The target was a bacterial HEPN family nuclease.

Target sequence: MEYNRNKPEKDFVKRTIEMAEEFKNHKYGTTAQINFLFGTIILPKSHWYNSLKQYSIKLNEIPGVSIVYKDYQQISLKVLLHCLRNGIAHWKENGNQNIDFVTVQNTKGEKEIKKVIIKGTGKVDKKVENVEVTFDVDQDGLVEFMKKIYDYLK

Starting minibinder: SIEDKLKEYLDDFLDFLEPVLEEIEKVYSDESKKAGSPRAKKELKKANDKIKKAKALFKKAKTAENIEEFLDNLFQLQIVIISLL

Computed backbone of the complex, before any changes:
């Protein structure tokens, strides 16, 4: 997978996916993959983030994403990422935890993060209603989500 | 080694985050010049305190002595950056 300096955000996500695959089941694998996911959510250029509003993503095509308030079959990618950013930014506020790490003990007696659960809210533009997104994924789901982000980058 | 690949990637990761932090700093600097109300000034102080924290975390991640320290400071840095977006 070649690094393309003319498309730095896309190249960053591409390299991130490669690292996530190589670090699967490594000692730091899940912790590293959470950082990789956060990196893809941040994205270095804000104008790219605004272009995401033109893309819709079908919820049955992405792992671990559900919406609490309405029976949406799809959501704009910008709204999805906005909800996730809100959950991450306010992960421990008002006695609530919007990020939850489910851990298991491996064969060496070490705790590993089995899955991450992120709950975040945002408004659907014209409807002015809060949407609560739940993102509930294991390591495979994190990689698949980043691959979906990669497909939408130009 | 795979750990060498991770270290190289993490250094590049910080290189991608640096301009994001610089842009955030510019936005809040411009907002601070416009703030007229006590409420607006208070919110901008909170944001500027977070920017200072992000800069410190960036430096700690960049000078980390091992991967665990790097990932811990990077995780905290990213949460602070996301809270400023």
């Amino acid at each position: 997978m070649e690094y393309n300096r003319n498309k730095p955000e896309k190249d960053f996500v591409k390299r991130t996916i490669e690292m996530a695959e190589e670090f699967k089941n490594h000692k730091y694998g899940t912790t590293a993959q959470i950082n990789f996911l956060f990196g893809t959510i941040i994205l270095p250029k804000s104008h790219w983030y605004n272009s995401l509003k033109q893309y819709s993503i079908k919820l049955n095509e992405i792992p671990g994403v559900s919406i609490v308030y309405k029976d949406y079959q799809q959501i704009s990618l910008k709204v999805l990422l906005h909800c996730l950013r809100n959950g991450i930014a306010h992960w421990k506020e008002n006695g609530n935890q919007n990020i939850d790490f489910v851990t298991v003990q491996n064969t060496k007696g070490e705790k590993e993060i089995k899955k991450v659960i992120i709950k975040g809210t945002g408004k659907v533009d014209k409807k002015v209603e809060n949407v609560e997104v739940t993102f509930d994924v294991d390591q495979d789901g994190l990689v698949e989500f980043m691959k979906k982000i990669y497909d939408y980058l130009k | 080694s795979i750990e060498d690949k991770l270290k190289e990637y993490l250094d590049d990761f910080l290189d991608f985050l640096e301009p994001v932090l610089e842009e955030i700093e510019k936005v809040y600097s411009d907002e601070s010049k416009k703030a007229g109300s006590p409420r607006a000034k208070k919110e901008l102080k909170k944001a500027n305190d977070k920017i200072k924290k992000a800069k410190a975390l960036f430096k700690k991640a960049k000078t980390a002595e091992n991967i665990e320290e790097f990932l811990d400071n990077l995780f905290q840095l990213q949460i602070v950056i996301i809270s400023l977006l």

Every structure described here, and the effect of every sequence change, came from computer predictions rather than measurements.

## Mutant 1: K5L

Lys5, in the binder's first helix, formed a salt bridge with the target's Glu22. With leucine there, the modelled interaction was essentially unchanged, so the starting design stayed. Leu5 gave up the charge pair and leaned against the target's Met19, a hydrophobic contact that may have offset the loss.

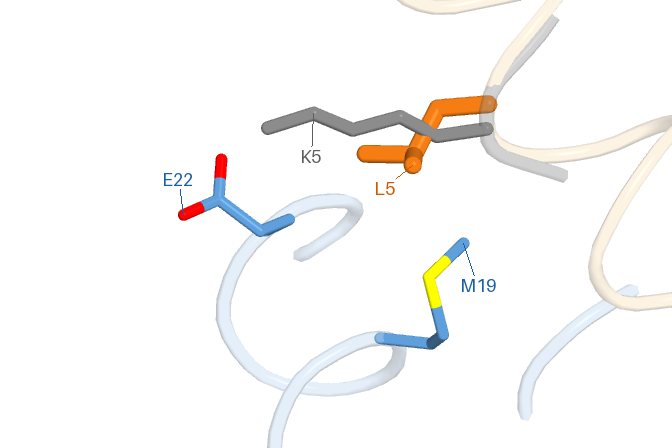
K5L beside Met19 and Glu22, with the old side chain in gray, the new one in orange and target residues in blue. Here and below, any dashes link polar atoms that lie close in one sampled model; the text follows the consensus of the predictions, so the two can differ.

## Mutant 2: I81L

Ile81, near the end of the binder's third helix, rested against the target's Ile42. The leucine mutant scored level with the start and was not kept. Leu81 had no consistent contact with the target, which suggests that this position contributed little.

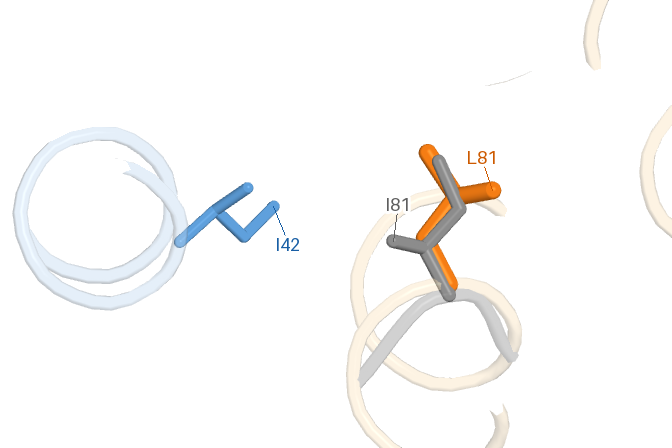
I81L and the target's Ile42.

## Mutant 3: F13R + L71M + I81T

The binder's Phe13 lay against the target's Phe12 and Gly39, and Ile81 against Ile42. Leu71, in the third helix, touched the target's Tyr28, Thr31, Ala32 and Asn35, with a backbone hydrogen bond to the last.

The combination was computed to be unfavorable. Arg13 reached the same partners but brought a charge to a nonpolar patch, and Thr81 drifted off the target. Met71 lost Asn35, and the binder's Leu74 and Phe75 also lost interactions with that residue. Either the misplaced charge or the looser hold on Asn35 could have been responsible.

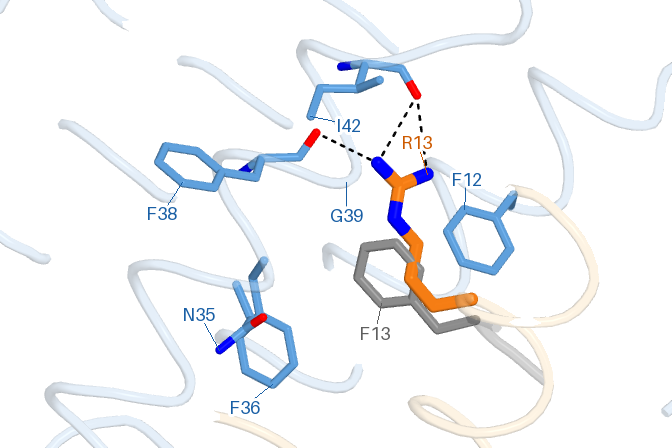
F13R among the target's Phe12, Asn35, Phe36, Phe38, Gly39 and Ile42.

## Mutant 4: L6I

Leu6, in the binder's first helix, nestled among the target's Met19, Phe23 and Phe36. Swapping it for its isomer weakened the modelled interaction. Ile6 kept Phe23 and found Tyr28, but left the other two. The binder's Leu10 and Leu85 gained contacts, while Leu71 lost Ala32 and its hydrogen bond to Asn35. Isoleucine branches right next to the backbone, and that shape may have changed how the helices sat on the target.

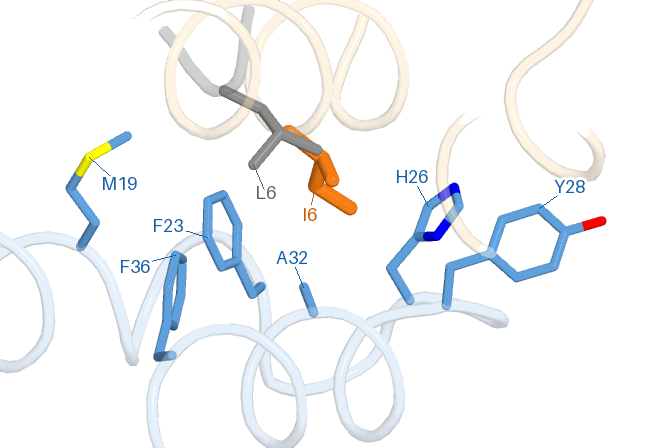
L6I with the target's Met19, Phe23, His26, Tyr28, Ala32 and Phe36.

## Mutant 5: E3K + Y9A + I82V

The binder's Glu3 only grazed the target's His26. Tyr9 spread across the target's Phe12, Arg15, Thr16, Met19 and Phe36, hydrogen bonding to Thr16, while Ile82 sat among Ile42, Arg85, Ile88 and Ala89.

This mutant scored far below the start, and the model could not place it reliably. Shrinking two well-embedded side chains probably removed too much packing, although their effects could not be separated from the charge reversal at position 3.

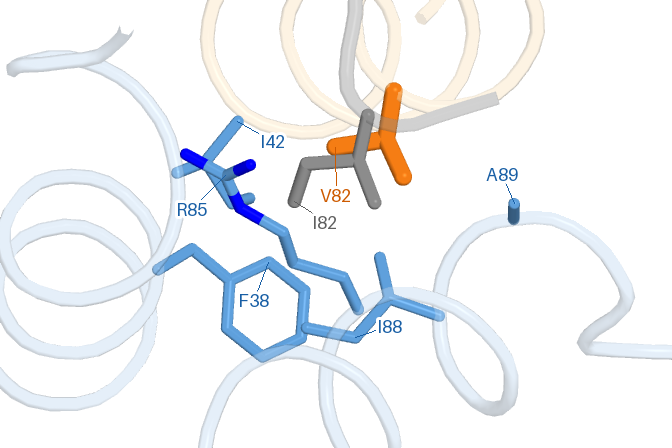
I82V and the target's Phe38, Ile42, Arg85, Ile88 and Ala89.

## Mutant 6: L71F

The binder's Leu71, next to the target's Tyr28, Thr31, Ala32 and Asn35, became phenylalanine. The change was computed to be neutral and was not carried forward. Phe71 traded Tyr28 for Phe36 and preserved the backbone hydrogen bond to Asn35. The site apparently had room for a ring but offered no extra reward for one.

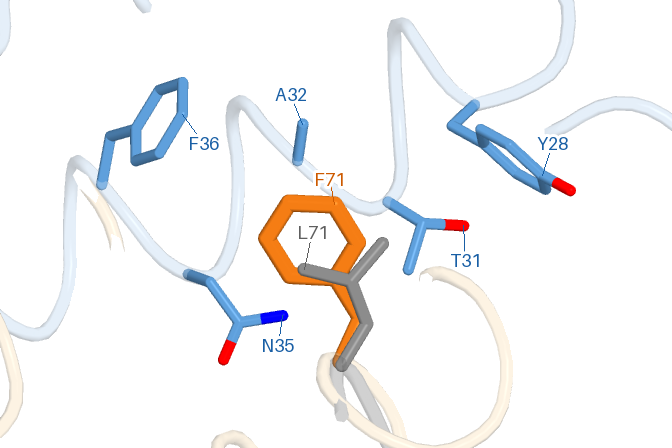
L71F with the target's Tyr28, Thr31, Ala32, Asn35 and Phe36.

## Mutant 7: L17Q + E68D + L85F

In the binder, Leu17 touched the target's Ile42, Glu68 lay against Tyr28, and the terminal Leu85 brushed Ile42 and Arg85. The modelled interaction became much weaker, leaving no trustworthy arrangement to inspect. Putting polar glutamine against Ile42 was a plausible cost, but the shorter acid or the bulky terminal ring might also have contributed.

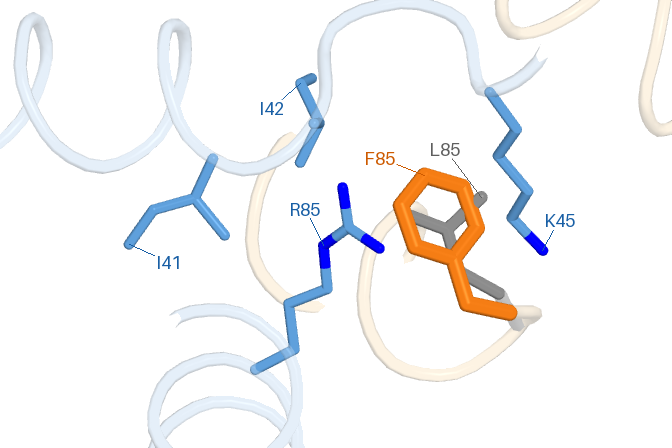
L85F near the target's Ile41, Ile42, Lys45 and Arg85.

## Mutant 8: I2L + F16L + L71I

The binder's Ile2 contacted the target's Phe23 and His26, and Phe16 covered Tyr3, Pro8 and Phe12. Leu71 occupied its site between Tyr28 and Asn35.

Together the substitutions scored below the starting design. Leu2 retained only Phe23, Leu16 only Phe12, and Ile71 only Tyr28 and Thr31, while the binder's Ile81 slipped off Ile42. All three replacements were hydrophobic, so the likely problem was shape and reach.

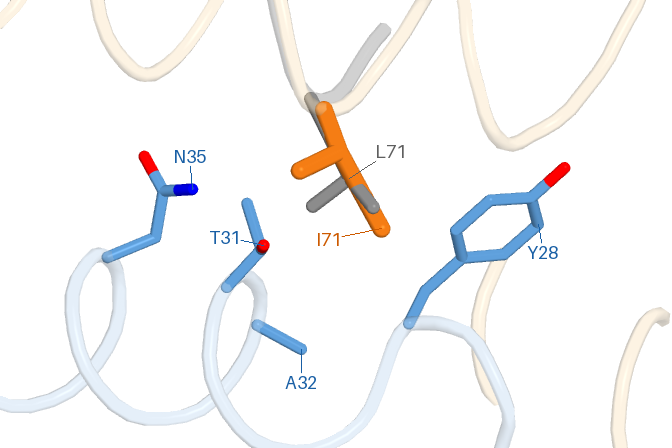
L71I beside the target's Tyr28, Thr31, Ala32 and Asn35.

## Mutant 9: I2Y + E3S + F13D

These substitutions all fell in the binder's first helix, where Ile2 met the target's Phe23 and His26, Glu3 skimmed His26, and Phe13 faced Phe12 and Gly39. They were computed to be strongly unfavorable, and the binder's position became uncertain. Aspartate was a natural suspect, since burying its charge against a nonpolar surface is costly, but it was not tested alone.

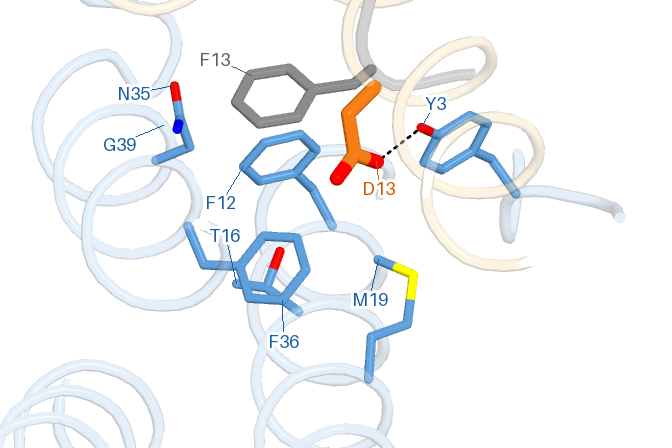
F13D with the target's Tyr3, Phe12, Thr16, Met19, Asn35, Phe36 and Gly39.

## Mutant 10: Q78R

Gln78, in the binder's third helix, hydrogen bonded to the target's Asn35 side chain and to the backbone of Asn35 and Gly39. It also pressed against Phe38 and Ile42.

With this one substitution the design scored far below the start, and no dependable complex emerged. Glutamine's amide can both donate and accept hydrogen bonds. Arginine is longer, charged and only a donor through its side chain, so it probably could not fit the same network.

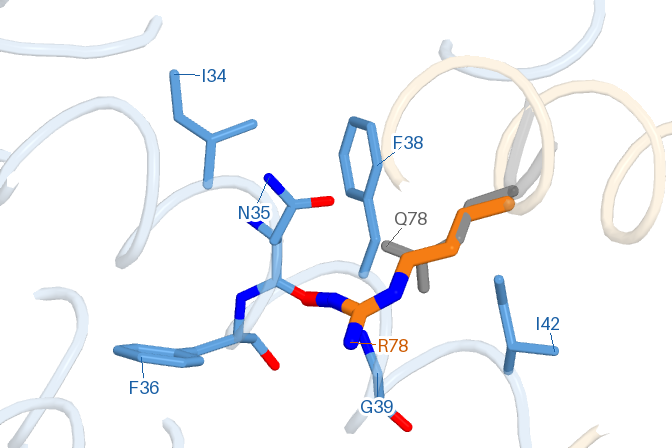
Q78R among the target's Ile34, Asn35, Phe36, Phe38, Gly39 and Ile42.

## Mutant 11: K5H

Histidine replaced the binder's Lys5, the salt-bridge partner of the target's Glu22. The modelled interaction held about steady, and lysine was retained. His5 hydrogen bonded to Glu22 and touched Met19, which seemed enough to compensate in this sequence.

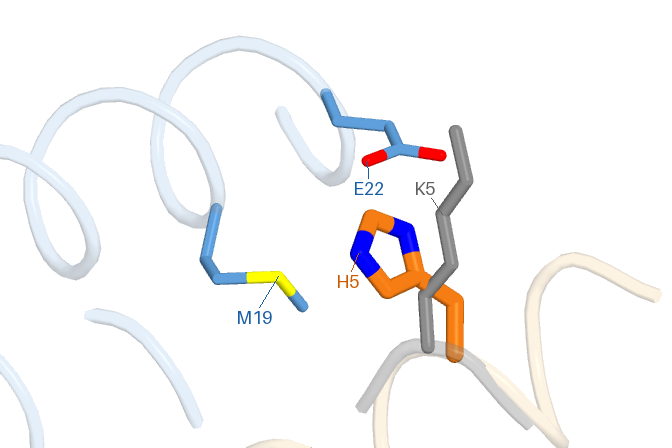
K5H with the target's Met19 and Glu22.

## Mutant 12: F16V + L71I + L85I

The binder's Phe16 spanned the target's Tyr3, Pro8 and Phe12, Leu71 reached from Tyr28 to Asn35, and Leu85 lay loosely by Ile42 and Arg85.

The result scored below the start. Ile85 settled against Pro44 and Arg85, but Val16 held only Phe12, and Ile71 again lost Ala32 and Asn35. As in mutant 8, a smaller residue at 16 came with isoleucine at 71, so either could have caused the decline.

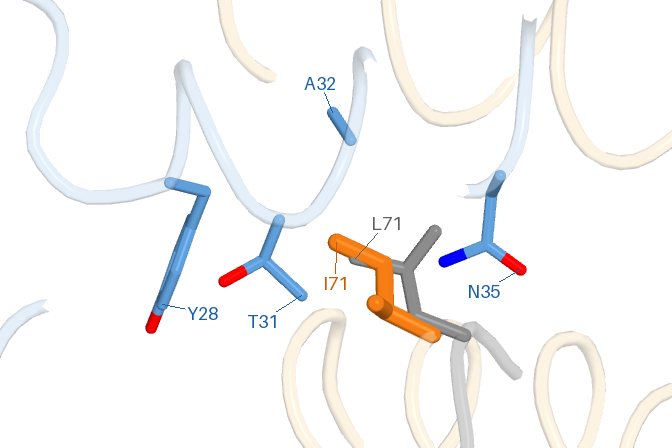
L71I and the target's Tyr28, Thr31, Ala32 and Asn35.

## Mutant 13: L6M + D12E + F75I

The binder's Leu6 touched the target's Met19, Phe23 and Phe36, and Asp12 formed a salt bridge with Arg15. Phe75, in the third helix, contacted Ile34, Phe38 and Phe101 and made a backbone hydrogen bond to Asn35.

The modelled interaction got stronger, and this mutant became the best design so far. Met6 lay along the target's Phe23, His26, Tyr28 and Ala32. Glu12 preserved the salt bridge, while Ile75 kept the hydrogen bond and fitted against Asn35 and Phe101. Elsewhere in the binder, Glu3 gained a hydrogen bond to His26 and Leu10 reached Phe12 and Ala32, though Tyr9 let go of Phe12 and Thr16. Flexible methionine may have helped the first helix settle, but no single substitution could be credited.

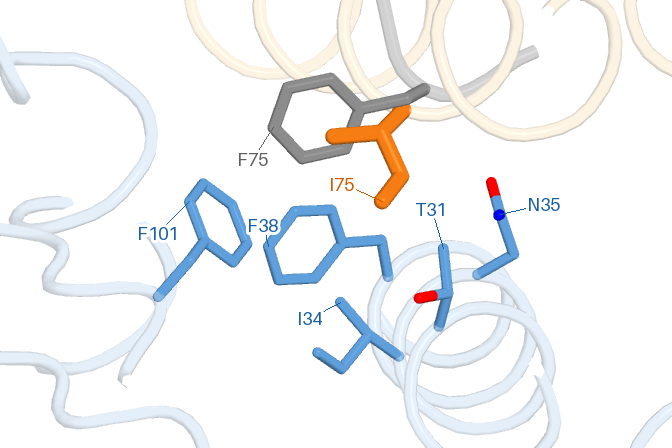
F75I with the target's Thr31, Ile34, Asn35, Phe38 and Phe101.

## Mutant 14: E68D + I81L + I82P

In the new background, the binder's Glu68 hydrogen bonded to the target's Tyr28, and Ile81 touched Ile42. Ile82 was surrounded by Phe38, Ile41, Ile42, Arg85, Ile88 and Ala89.

This trio scored far below the best design so far. Asp68 lost the hydrogen bond, Leu81 disengaged, and Pro82 no longer reached Phe38 or Ile41, though it made a backbone hydrogen bond to Arg85. Because I81L had been harmless earlier, suspicion fell on the other two, especially proline, which tends to disrupt helices.

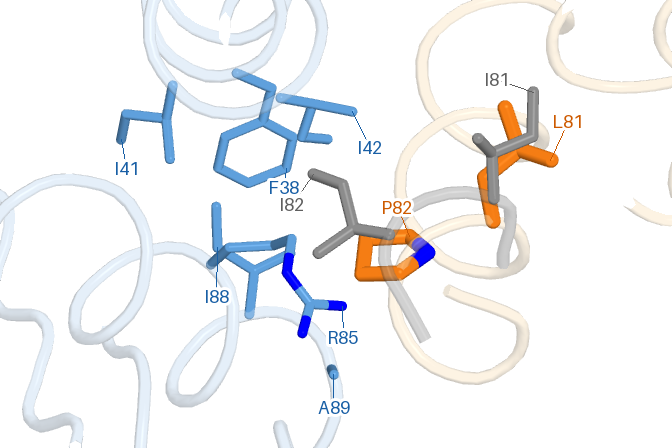
I82P and I81L near the target's Phe38, Ile41, Ile42, Arg85, Ile88 and Ala89.

## Mutant 15: E12T

The binder's Glu12 paired with the target's Arg15. Threonine in its place was computed to be unfavorable. Short and uncharged, Thr12 hardly reached the arginine, and the binder's Glu3 and Met6 lost packing against His26. Tyr9 recovered its hydrogen bond to Thr16, but that apparently did not make up for the missing salt bridge.

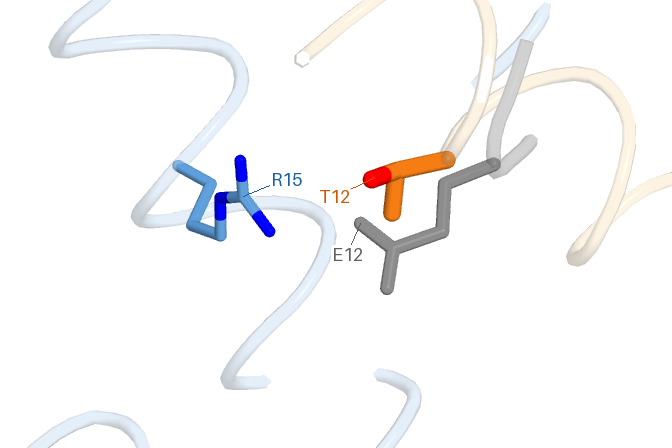
E12T and the target's Arg15.

## Mutant 16: K5H

Histidine was tried again at the binder's Lys5, which now touched the target's Met19 as well as pairing with Glu22. This time the modelled interaction got weaker. His5 made the same contacts as in mutant 11, so those did not explain the difference. However, the binder's Met6 lost Tyr28 and Ala32, and Ile2 lost His26, suggesting that histidine disturbed the helix's newer fit.

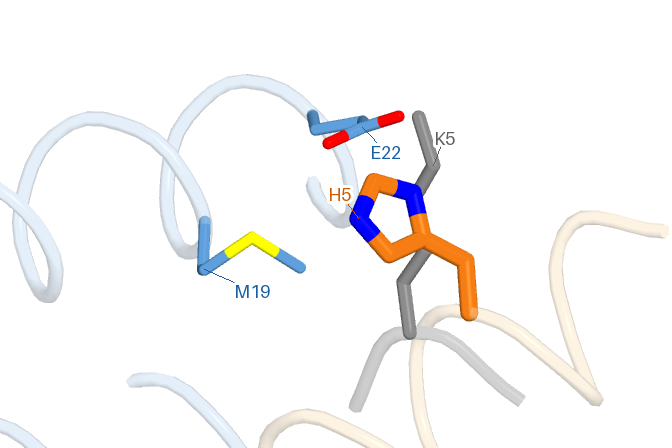
K5H next to the target's Met19 and Glu22.

## Mutant 17: F13L

The binder's Phe13 now contacted the target's Phe12, Gly39 and Leu43. Leucine was computed to be favorable, making this the best design so far. Leu13 kept Phe12 and Leu43 but not Gly39, and the binder's Leu10 also lost Phe12. With nothing gained, the contacts did not account for the improvement. A smaller side chain that was still nonpolar may simply have fitted with less crowding.

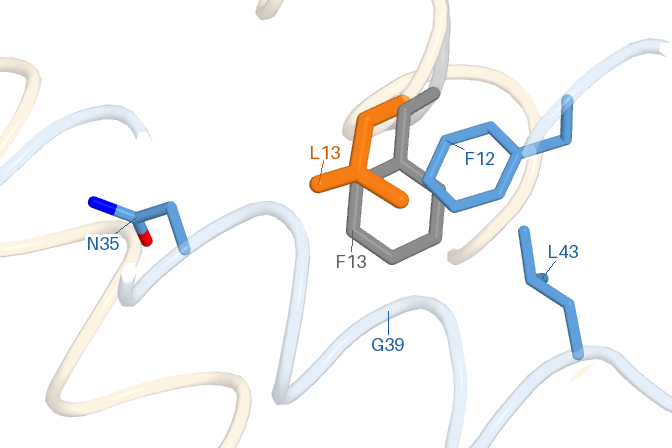
F13L among the target's Phe12, Asn35, Gly39 and Leu43.

## Mutant 18: M6Q + L10M + E12H

In the binder's first helix, Met6 lay along the target's Phe23, His26, Tyr28 and Ala32, Leu10 touched Ala32 and Phe36, and Glu12 paired with Arg15.

The mutant scored far below the best design so far. Neither Gln6 nor Met10 held on to the target. His12 replaced the salt bridge with packing against Phe12, Arg15 and Met19 and a hydrogen bond to Thr16, while the binder's Glu8 took over Arg15. The helix seemed to have shifted, and the new polar interactions probably could not replace the lost hydrophobic packing.

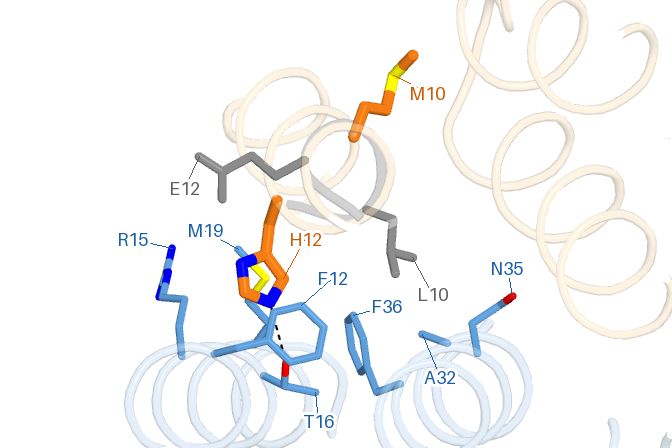
E12H and L10M with the target's Phe12, Arg15, Thr16, Met19, Ala32, Asn35 and Phe36.

## Mutant 19: E3D

The binder's Glu3 both hydrogen bonded to and rested against the target's His26. Shortening it to aspartate weakened the modelled interaction, so glutamate stayed. Asp3 kept the hydrogen bond but not the packing. The binder's Lys5 and Tyr9 gained Phe23 while Leu13 lost Leu43, as though the shorter side chain had tugged the helix out of position.

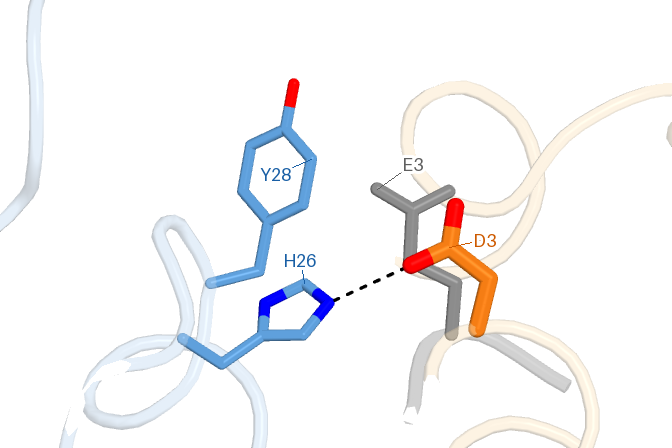
E3D beside the target's His26 and Tyr28.

## What this target wants from a binder

The best design overall was mutant 17, carrying L6M + D12E + F13L + F75I. It scored far above the start, with a confidently predicted interface.

Final minibinder: SIEDKMKEYLDELLDFLEPVLEEIEKVYSDESKKAGSPRAKKELKKANDKIKKAKALFKKAKTAENIEEFLDNLIQLQIVIISLL

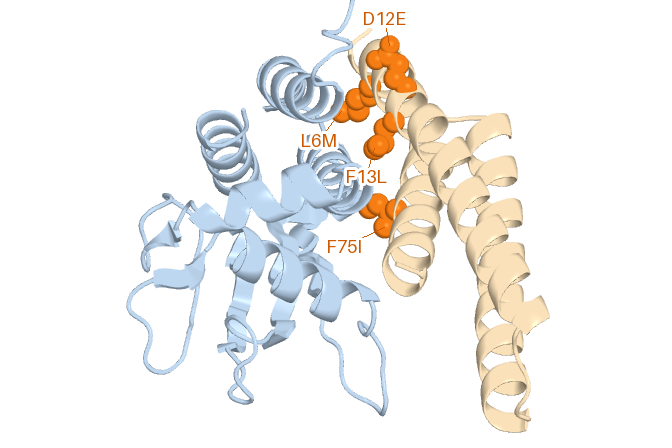
The final complex, with the target in pale blue, the binder in pale orange and the side chains that differ from the start as orange spheres.

The predictions favored a largely hydrophobic face on the binder's first helix. Met6 lay against the target's Phe23, His26, Tyr28 and Ala32, Tyr9 and Leu10 shared Phe36, and Leu13 met Phe12 and Leu43. Leucine was preferred to phenylalanine at position 13, and isoleucine was disfavored at 6. Charged residues at 13, glutamine at 6, alanine at 9 and smaller residues at 16 all appeared in poorer designs, though only alongside other substitutions.

Around that face, the model preferred polar side chains with enough reach: glutamate at 3 for the target's His26, an acid at 12 for Arg15, and lysine at 5 for Glu22. Position 5 was tolerant at first, but histidine there became a liability once its surroundings changed.

On the third helix, the clearest preference was for Gln78, hydrogen bonded to the target's Asn35 and Gly39, where arginine alone was enough to undo the predicted complex. Leucine or phenylalanine suited position 71, and isoleucine served at 75, while 81 could lose its contact at little cost. Ile82 filled the hydrophobic patch around the target's Phe38, Ile42 and Ile88, and combinations that put valine or proline there fared very poorly. Overall, the predictions favored preserving that glutamine and closely fitted nonpolar side chains on both helices, while avoiding charges on the hydrophobic face.